User: Which surface does this 92-residue minibinder cover on its target, the large subunit of ribonucleoside-diphosphate reductase from flowering plants?

Target sequence: MTANHPDYAILVARIVVLNLHKNTRKSFSETIKEMYGHYNERSGQKASLVADDVYEIIMKNAACLDSEIIYDRDFDYDYFGFKTLERSYLLKMSGKVVERPQHMLMRVAVGIHKDDIDSALRTYHMMSQRWFTHASPTLFNVGTPRPQPHGVGSLVKAMVE

Starting binder: MARLSDARIRELAARVVSDPESFELFLSVAFIFMRVLGEPSAEIRYLYRQLKDYYYARRRGRPPRLSREEAVEAQFKLVALFREEFRAYRRR

Modelled complex:
Amino acid sequence: MTANHPDYAILVARIVVLNLHKNTRKSFSETIKEMYGHYNERSGQKASLVADDVYEIIMKNAACLDSEIIYDRDFDYDYFGFKTLERSYLLKMSGKVVERPQHMLMRVAVGIHKDDIDSALRTYHMMSQRWFTHASPTLFNVGTPRPQPHGVGSLVKAMVE
Amino acid sequence: MARLSDARIRELAARVVSDPESFELFLSVAFIFMRVLGEPSAEIRYLYRQLKDYYYARRRGRPPRLSREEAVEAQFKLVALFREEFRAYRRR
Repeated sequence: MTANHPDYAILVARIVVLNLHKNTRKSFSETIKEMYGHYNERSGQKASLVADDVYEIIMKNAACLDSEIIYDRDFDYDYFGFKTLERSYLLKMSGKVVERPQHMLMRVAVGIHKDDIDSALRTYHMMSQRWFTHASPTLFNVGTPRPQPHGVGSLVKAMVE
Repeated sequence: MARLSDARIRELAARVVSDPESFELFLSVAFIFMRVLGEPSAEIRYLYRQLKDYYYARRRGRPPRLSREEAVEAQFKLVALFREEFRAYRRR
């Protein structure tokens, strides 16, 4: 249905994004704090969704990072792209999505650049301007508690300076 | 602000090309940056394709067309070209 009517596709995409916003926190830093404190209810052990160093960097720079996010860019996704992010890439707690796409992009930017906040902000603003159907899961998992790729942040910094 | 030297960028490129997860992340960022530019130069598109083919050949256990040294140099050139094009882009 939506593929045959471009105006309906835009409307449907806006509705699903509005619903995500209704069901998630706006504040990036509070969202990261919640994700960092996540527990595995079955084991009773900490199951943080955010790497320790990324969490500390975000909390140290919370006011700056929060103020730079442009949430209206969440409405730039088409329906199928948004549903792919929601289903496959936005982080979840107990089966419920807790991130917005702009939260994810800022988390990724900080994960790439670490405490180089100026580079992180440049990369965030570049990534958030266009929707990306073909980006790999490796990108969308940056900043989670897994081994971090080495050297990429410095190369990306060279590109965005 | 201190810039990375060309020699340092080549050293980092060699490390990234050699680690599949790092290389995949770099390619993902490069793809996004091409989309941000909208109409990236033919050389950017060419170098990206060469690096993508190198990554997938190695991922599948097949001999790539580029040598490792050629892939490192391609990555270095791609970084430099993005830098030039983004400086022009930011001035728009």

Reply: It covers a largely hydrophobic patch formed by the target's helices around M126, L139 and V152 to V160, plus neighboring loops. The binder's second helix lies across it, flanked by the first and fourth. Residues numbered above 100 are the target's, and the rest are the binder's. All structures and binding effects here are computed, not measured.

User: S28, in helix 2, hydrogen-bonds to S136 and touches L139, while F86, in helix 4, contacts M126. Will S28->D with F86->L let the binder engage the target more strongly?

Reply: Yes, more strongly, as predicted. D28 keeps serine's contacts and adds hydrogen bonds to the backbones of S136 and L139, plausibly because a carboxylate readily accepts them from amides. L86 reaches both M126 and M159. Either replacement could be responsible. This mutant becomes the template, the best design so far, on which further replacements are made.

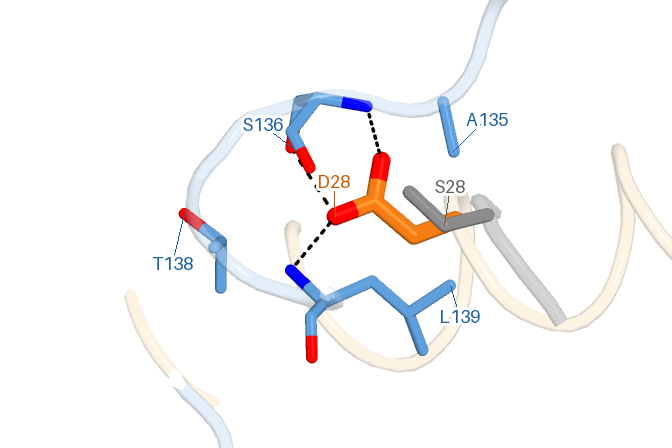
S28->D beside the target's S136 and L139, with the old side chain gray, the new one orange and target residues blue. In every panel, a dashed line is a polar contact in that particular model; the text goes by what most predictions agree on, which may be fewer bonds.

User: F33, in helix 2, rests against M126, V156, M159 and V160, and Y89, in helix 4, against M126 and Q129. Would you expect F33->E with Y89->M to loosen the hold?

Reply: Yes, the modelled hold loosens sharply. E33 retains only M159, and M89 has no lasting contact. Putting a charge into a greasy hollow is probably costly.

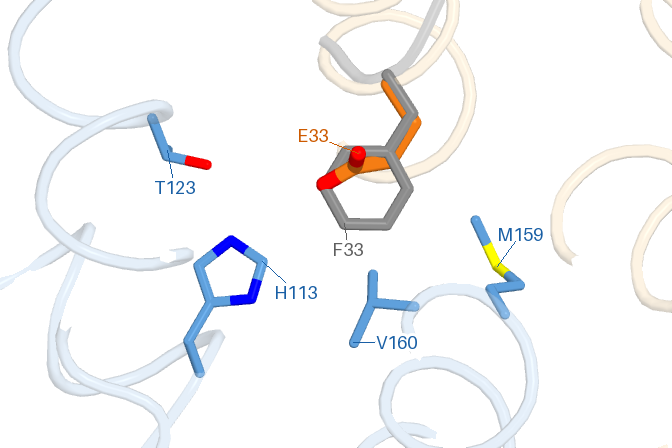
F33->E near the target's M159 and V160, with the old binder overlaid on the new pose.

User: L25, in helix 2, nestles among L139, V142, P149 and V152. Suppose someone swapped in L25->N, plus Y89->F at the M126 and Q129 contact. Would that be an upgrade?

Reply: No, a large predicted downgrade. N25 loses L139 and V142, and F89 finds no stable partner. A polar amide seems ill-suited to leucine's nonpolar pocket.

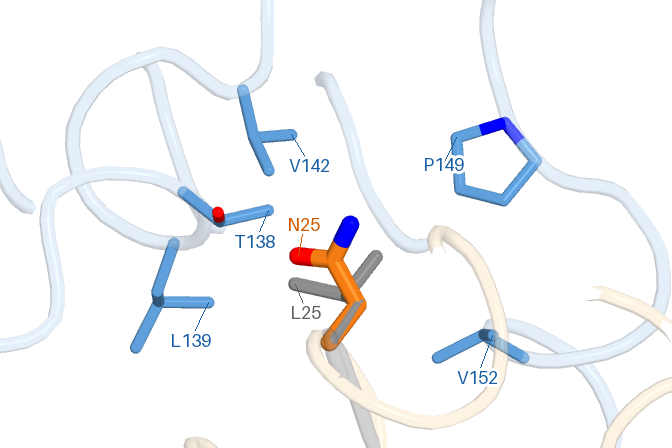
L25->N among the target's L139, V142, P149 and V152.

User: V29, in helix 2, touches V156, and F82, in helix 4, touches M159. Judge the V29->T, F82->Y mutant: does binding drop?

Reply: Yes, computed binding drops steeply. Both keep their partners, although D28 loses its bond to the S136 backbone. Each replacement brings a hydroxyl to a hydrophobic surface, where it may be costly to shed water.

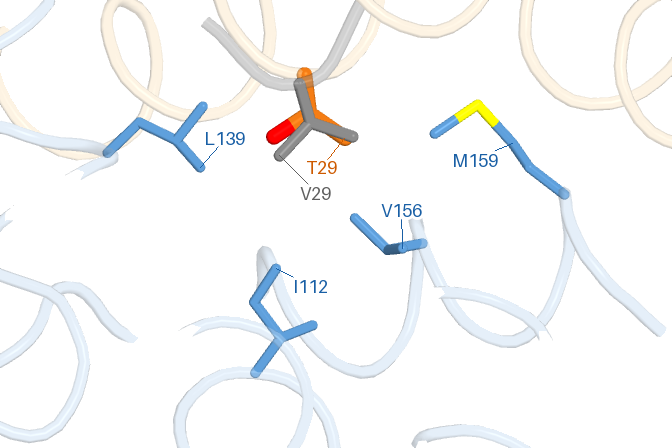
V29->T beside the target's I112, L139 and V156.

User: In the template, S22 of helix 2 only grazes P149, H150 and V152, while L86 contacts M126 and M159. Will S22->N with L86->F strengthen engagement?

Reply: No, it is predicted to be much weaker. N22 meets P149 and V152 and hydrogen-bonds to the H150 backbone, but F86 misses M159, and I32 loses L139. The lost hydrophobic contacts may outweigh the polar gain.

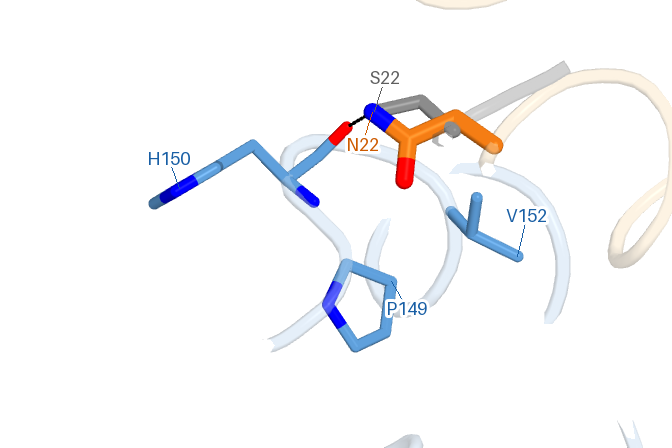
S22->N beside the target's P149, H150 and V152.

User: E21, in helix 2, skims P147 and P149. Would you expect E21->M, with L86->R at the M126 and M159 contact, to loosen the hold?

Reply: Yes, it loosens in the model. M21 lies against Q148 and P149. R86 keeps M126, touches V160 and bonds to its backbone, but loses M159. A charged group may fit poorly beside these methionines.

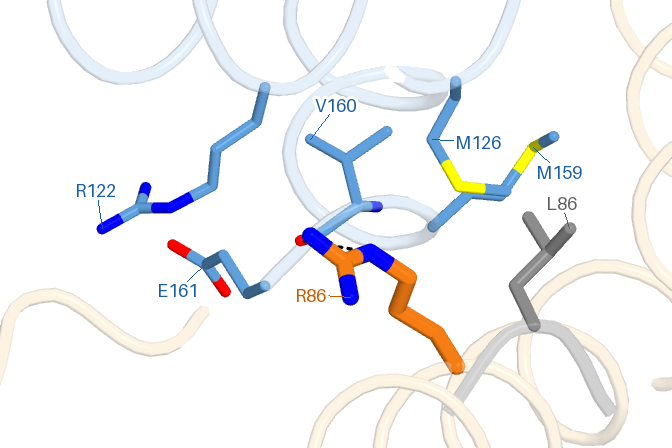
L86->R near the target's M126, M159 and V160.

User: F26, in helix 2, leans on L155 and M159. Would F26->W, with F82->Y beside M159, be an upgrade?

Reply: No, the prediction is more of a wash. W26 adds V152 and Y82 keeps M159, while V79 loses L155 and L86 loses M159. Tyrosine being tolerated here suggests that V29->T was the main problem in their shared mutant.

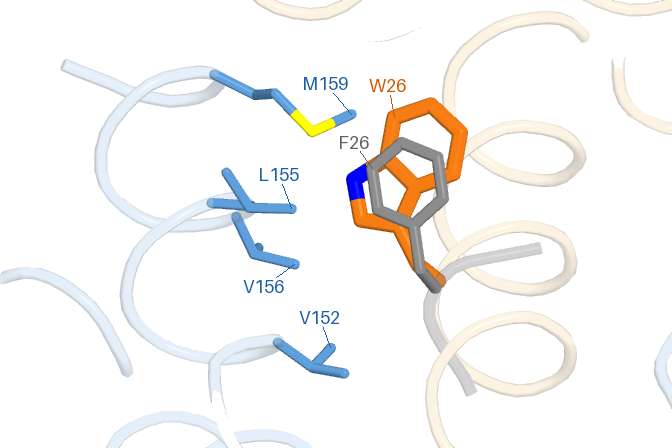
F26->W against the target's V152, L155 and M159.

User: I32, in helix 2, contacts M127, F132 and L139. Judge I32->A with Y89->F, again at M126 and Q129: does binding drop?

Reply: No, predicted binding holds roughly steady. A32 merely brushes L139, and F89 shifts to R130. The contacts don't explain why losing so much packing costs so little. The result does point toward L25->N as the costlier partner of Y89->F earlier.

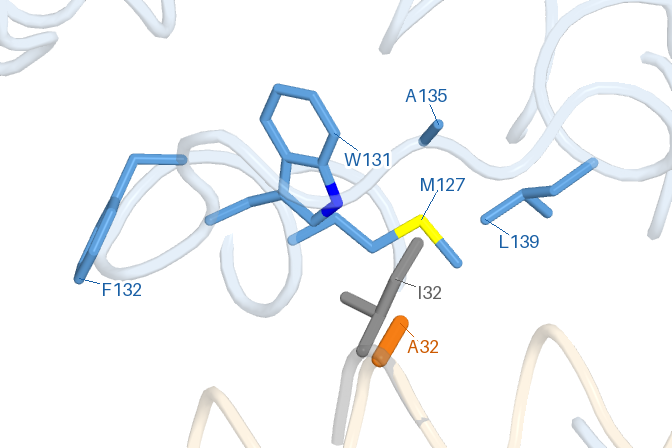
I32->A facing the target's M127, F132 and L139.

User: Take F33 again, against M126, V156, M159 and V160, and Y89, against M126 and Q129. Will F33->I with Y89->S give stronger engagement?

Reply: No, far weaker in the prediction. I33 loses V156 and V160, S89 makes no persistent contact, and neighboring F31 and I32 lose partners too. Position 33 may need the ring's size as well as its hydrophobicity, though both mutants there also remove the ring at 89.

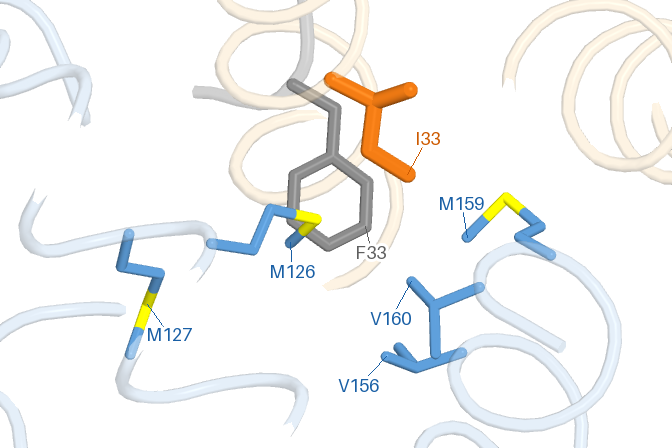
F33->I among the target's M126, V156, M159 and V160.

User: V29 touches V156, and L86 spans M126 and M159. Should V29->I with L86->F loosen the hold?

Reply: Yes, the computed hold loosens. I29 adds I112, but F86 again misses M159, and F33 and Y89 lose M126. Extra bulk at either position may disturb the neighboring fit.

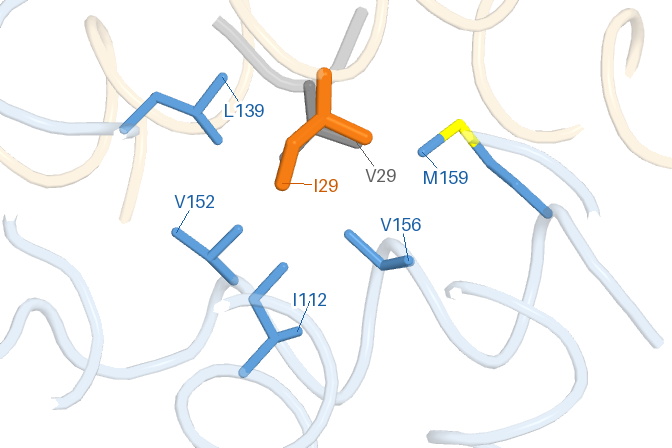
V29->I near the target's I112 and V156.

User: V36, in helix 2, meets M126 and Q129. Suppose someone swapped in V36->M, with L86->M at the two target methionines. An upgrade?

Reply: No, a predicted downgrade. Of those partners, each new side chain keeps only M126. Every replacement of L86 has lost M159, suggesting that leucine's branched shape suits this gap.

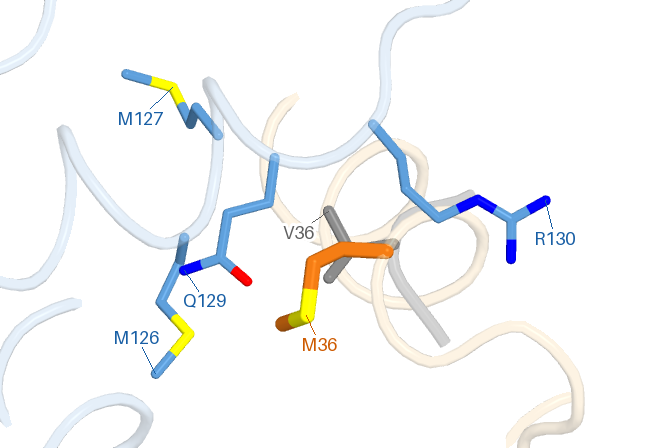
V36->M beside the target's M126 and Q129.

User: R35, in helix 2, scarcely reaches R130 and W131, while R87, in helix 4, touches E161 and hydrogen-bonds to its backbone. Does binding drop with R35->E and R87->Y?

Reply: No, it stays about level in the model. E35 bonds to R130 through its backbone, and Y87 hardly meets E161. These contacts may be peripheral, or the gain and loss may cancel.

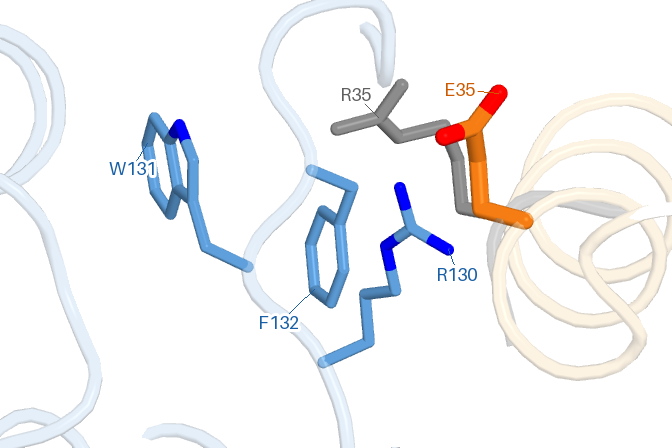
R35->E near the target's R130, W131 and F132.

User: In helix 1, L12 rests on S154 and L155, and R15 grazes H150. Will L12->A with R15->E let the binder engage more strongly?

Reply: Yes, more strongly by prediction, so this becomes the template. A12 contacts G151 and L155, while E15 only brushes H150 and G151. Elsewhere, L4 gains K157, I9 gains A158, and R35 bonds to the W131 backbone. A smaller side chain may let helix 1 settle closer, though the charge reversal could also contribute.

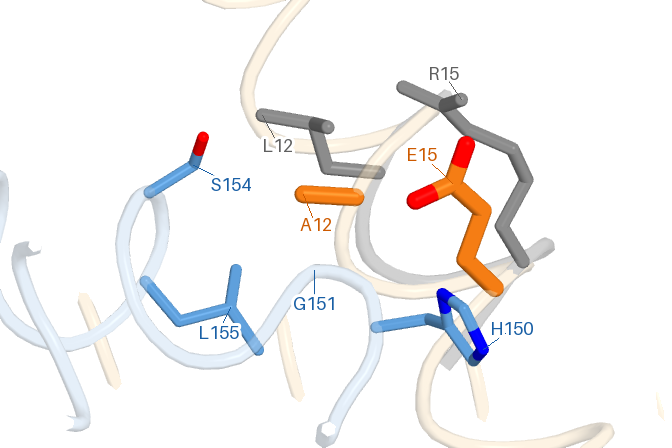
L12->A and R15->E beside the target's H150, G151, S154 and L155.

User: D28 now touches A135, S136 and L139, bonding to the side chain and backbone of S136. R83, in helix 4, lies on A158 and M159. Would you expect D28->V with R83->I to loosen the hold?

Reply: Yes, it is expected to loosen. V28 keeps only L139, and I83 only A158. Valine's side chain cannot hydrogen-bond, which probably accounts for part of the loss.

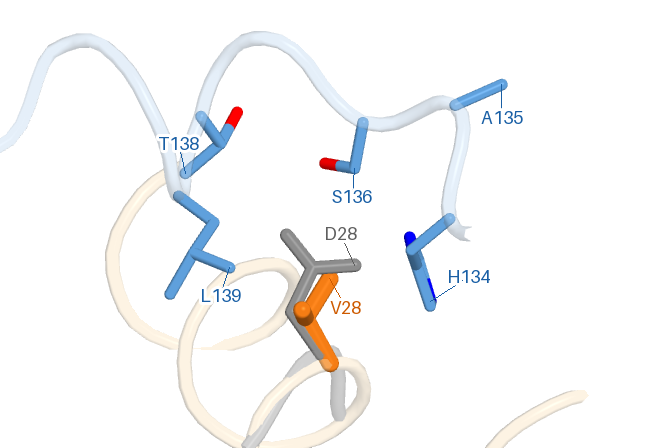
D28->V near the target's A135, S136 and L139.

User: A12 sits against G151 and L155, and D28 bonds to S136. Would restoring the starting residues, A12->L and D28->S, be an upgrade?

Reply: No, a large downgrade in the prediction. L12 keeps only L155, S28 makes only faint contact with S136 and L139, and the L4 contact with K157 and I9 contact with A158 vanish. This supports A12 and D28 as a pair without separating their contributions.

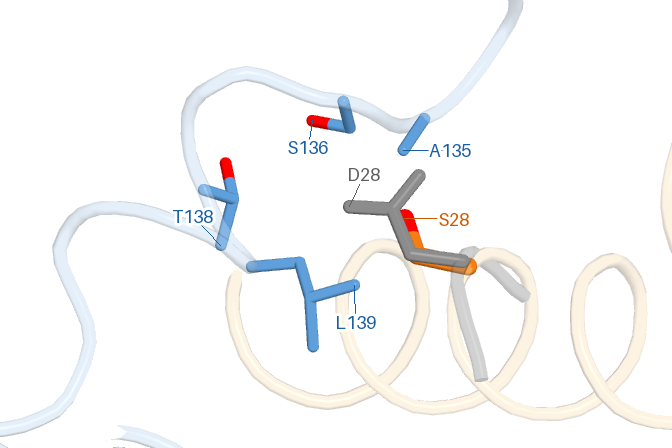
D28->S near the target's S136 and L139.

User: Which design comes out best?

Reply: The template carrying L12->A, R15->E, S28->D and F86->L. Its predicted binding is far better than the starting binder's, and its interface is modelled with confidence.

Final binder: MARLSDARIREAAAEVVSDPESFELFLDVAFIFMRVLGEPSAEIRYLYRQLKDYYYARRRGRPPRLSREEAVEAQFKLVALFREELRAYRRR

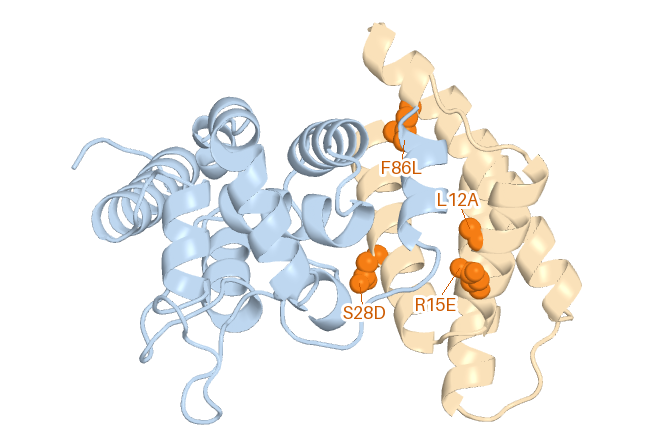
The whole final complex, with the target pale blue, the binder pale orange and side chains that differ from the start as orange spheres.

User: What does this target want from a binder?

Reply: The predictions favor a closely fitted hydrophobic core: leucine at 25 among L139, V142, P149 and V152, valine at 29 against V156, phenylalanine at 33 among M126, V156, M159 and V160, and leucine at 86 spanning the two methionines. They also favor aspartate at 28, bonding to S136, and a small residue at 12, facing G151 and L155.

Positions 26, 32, 35, 82 and 87 look more forgiving. Since replacements came in pairs, each assignment is an inference. The predictions argue against polar or charged groups in the core, a smaller side chain at 33, extra bulk at 12, 29 or 86, and giving up the hydrogen bonds at 28.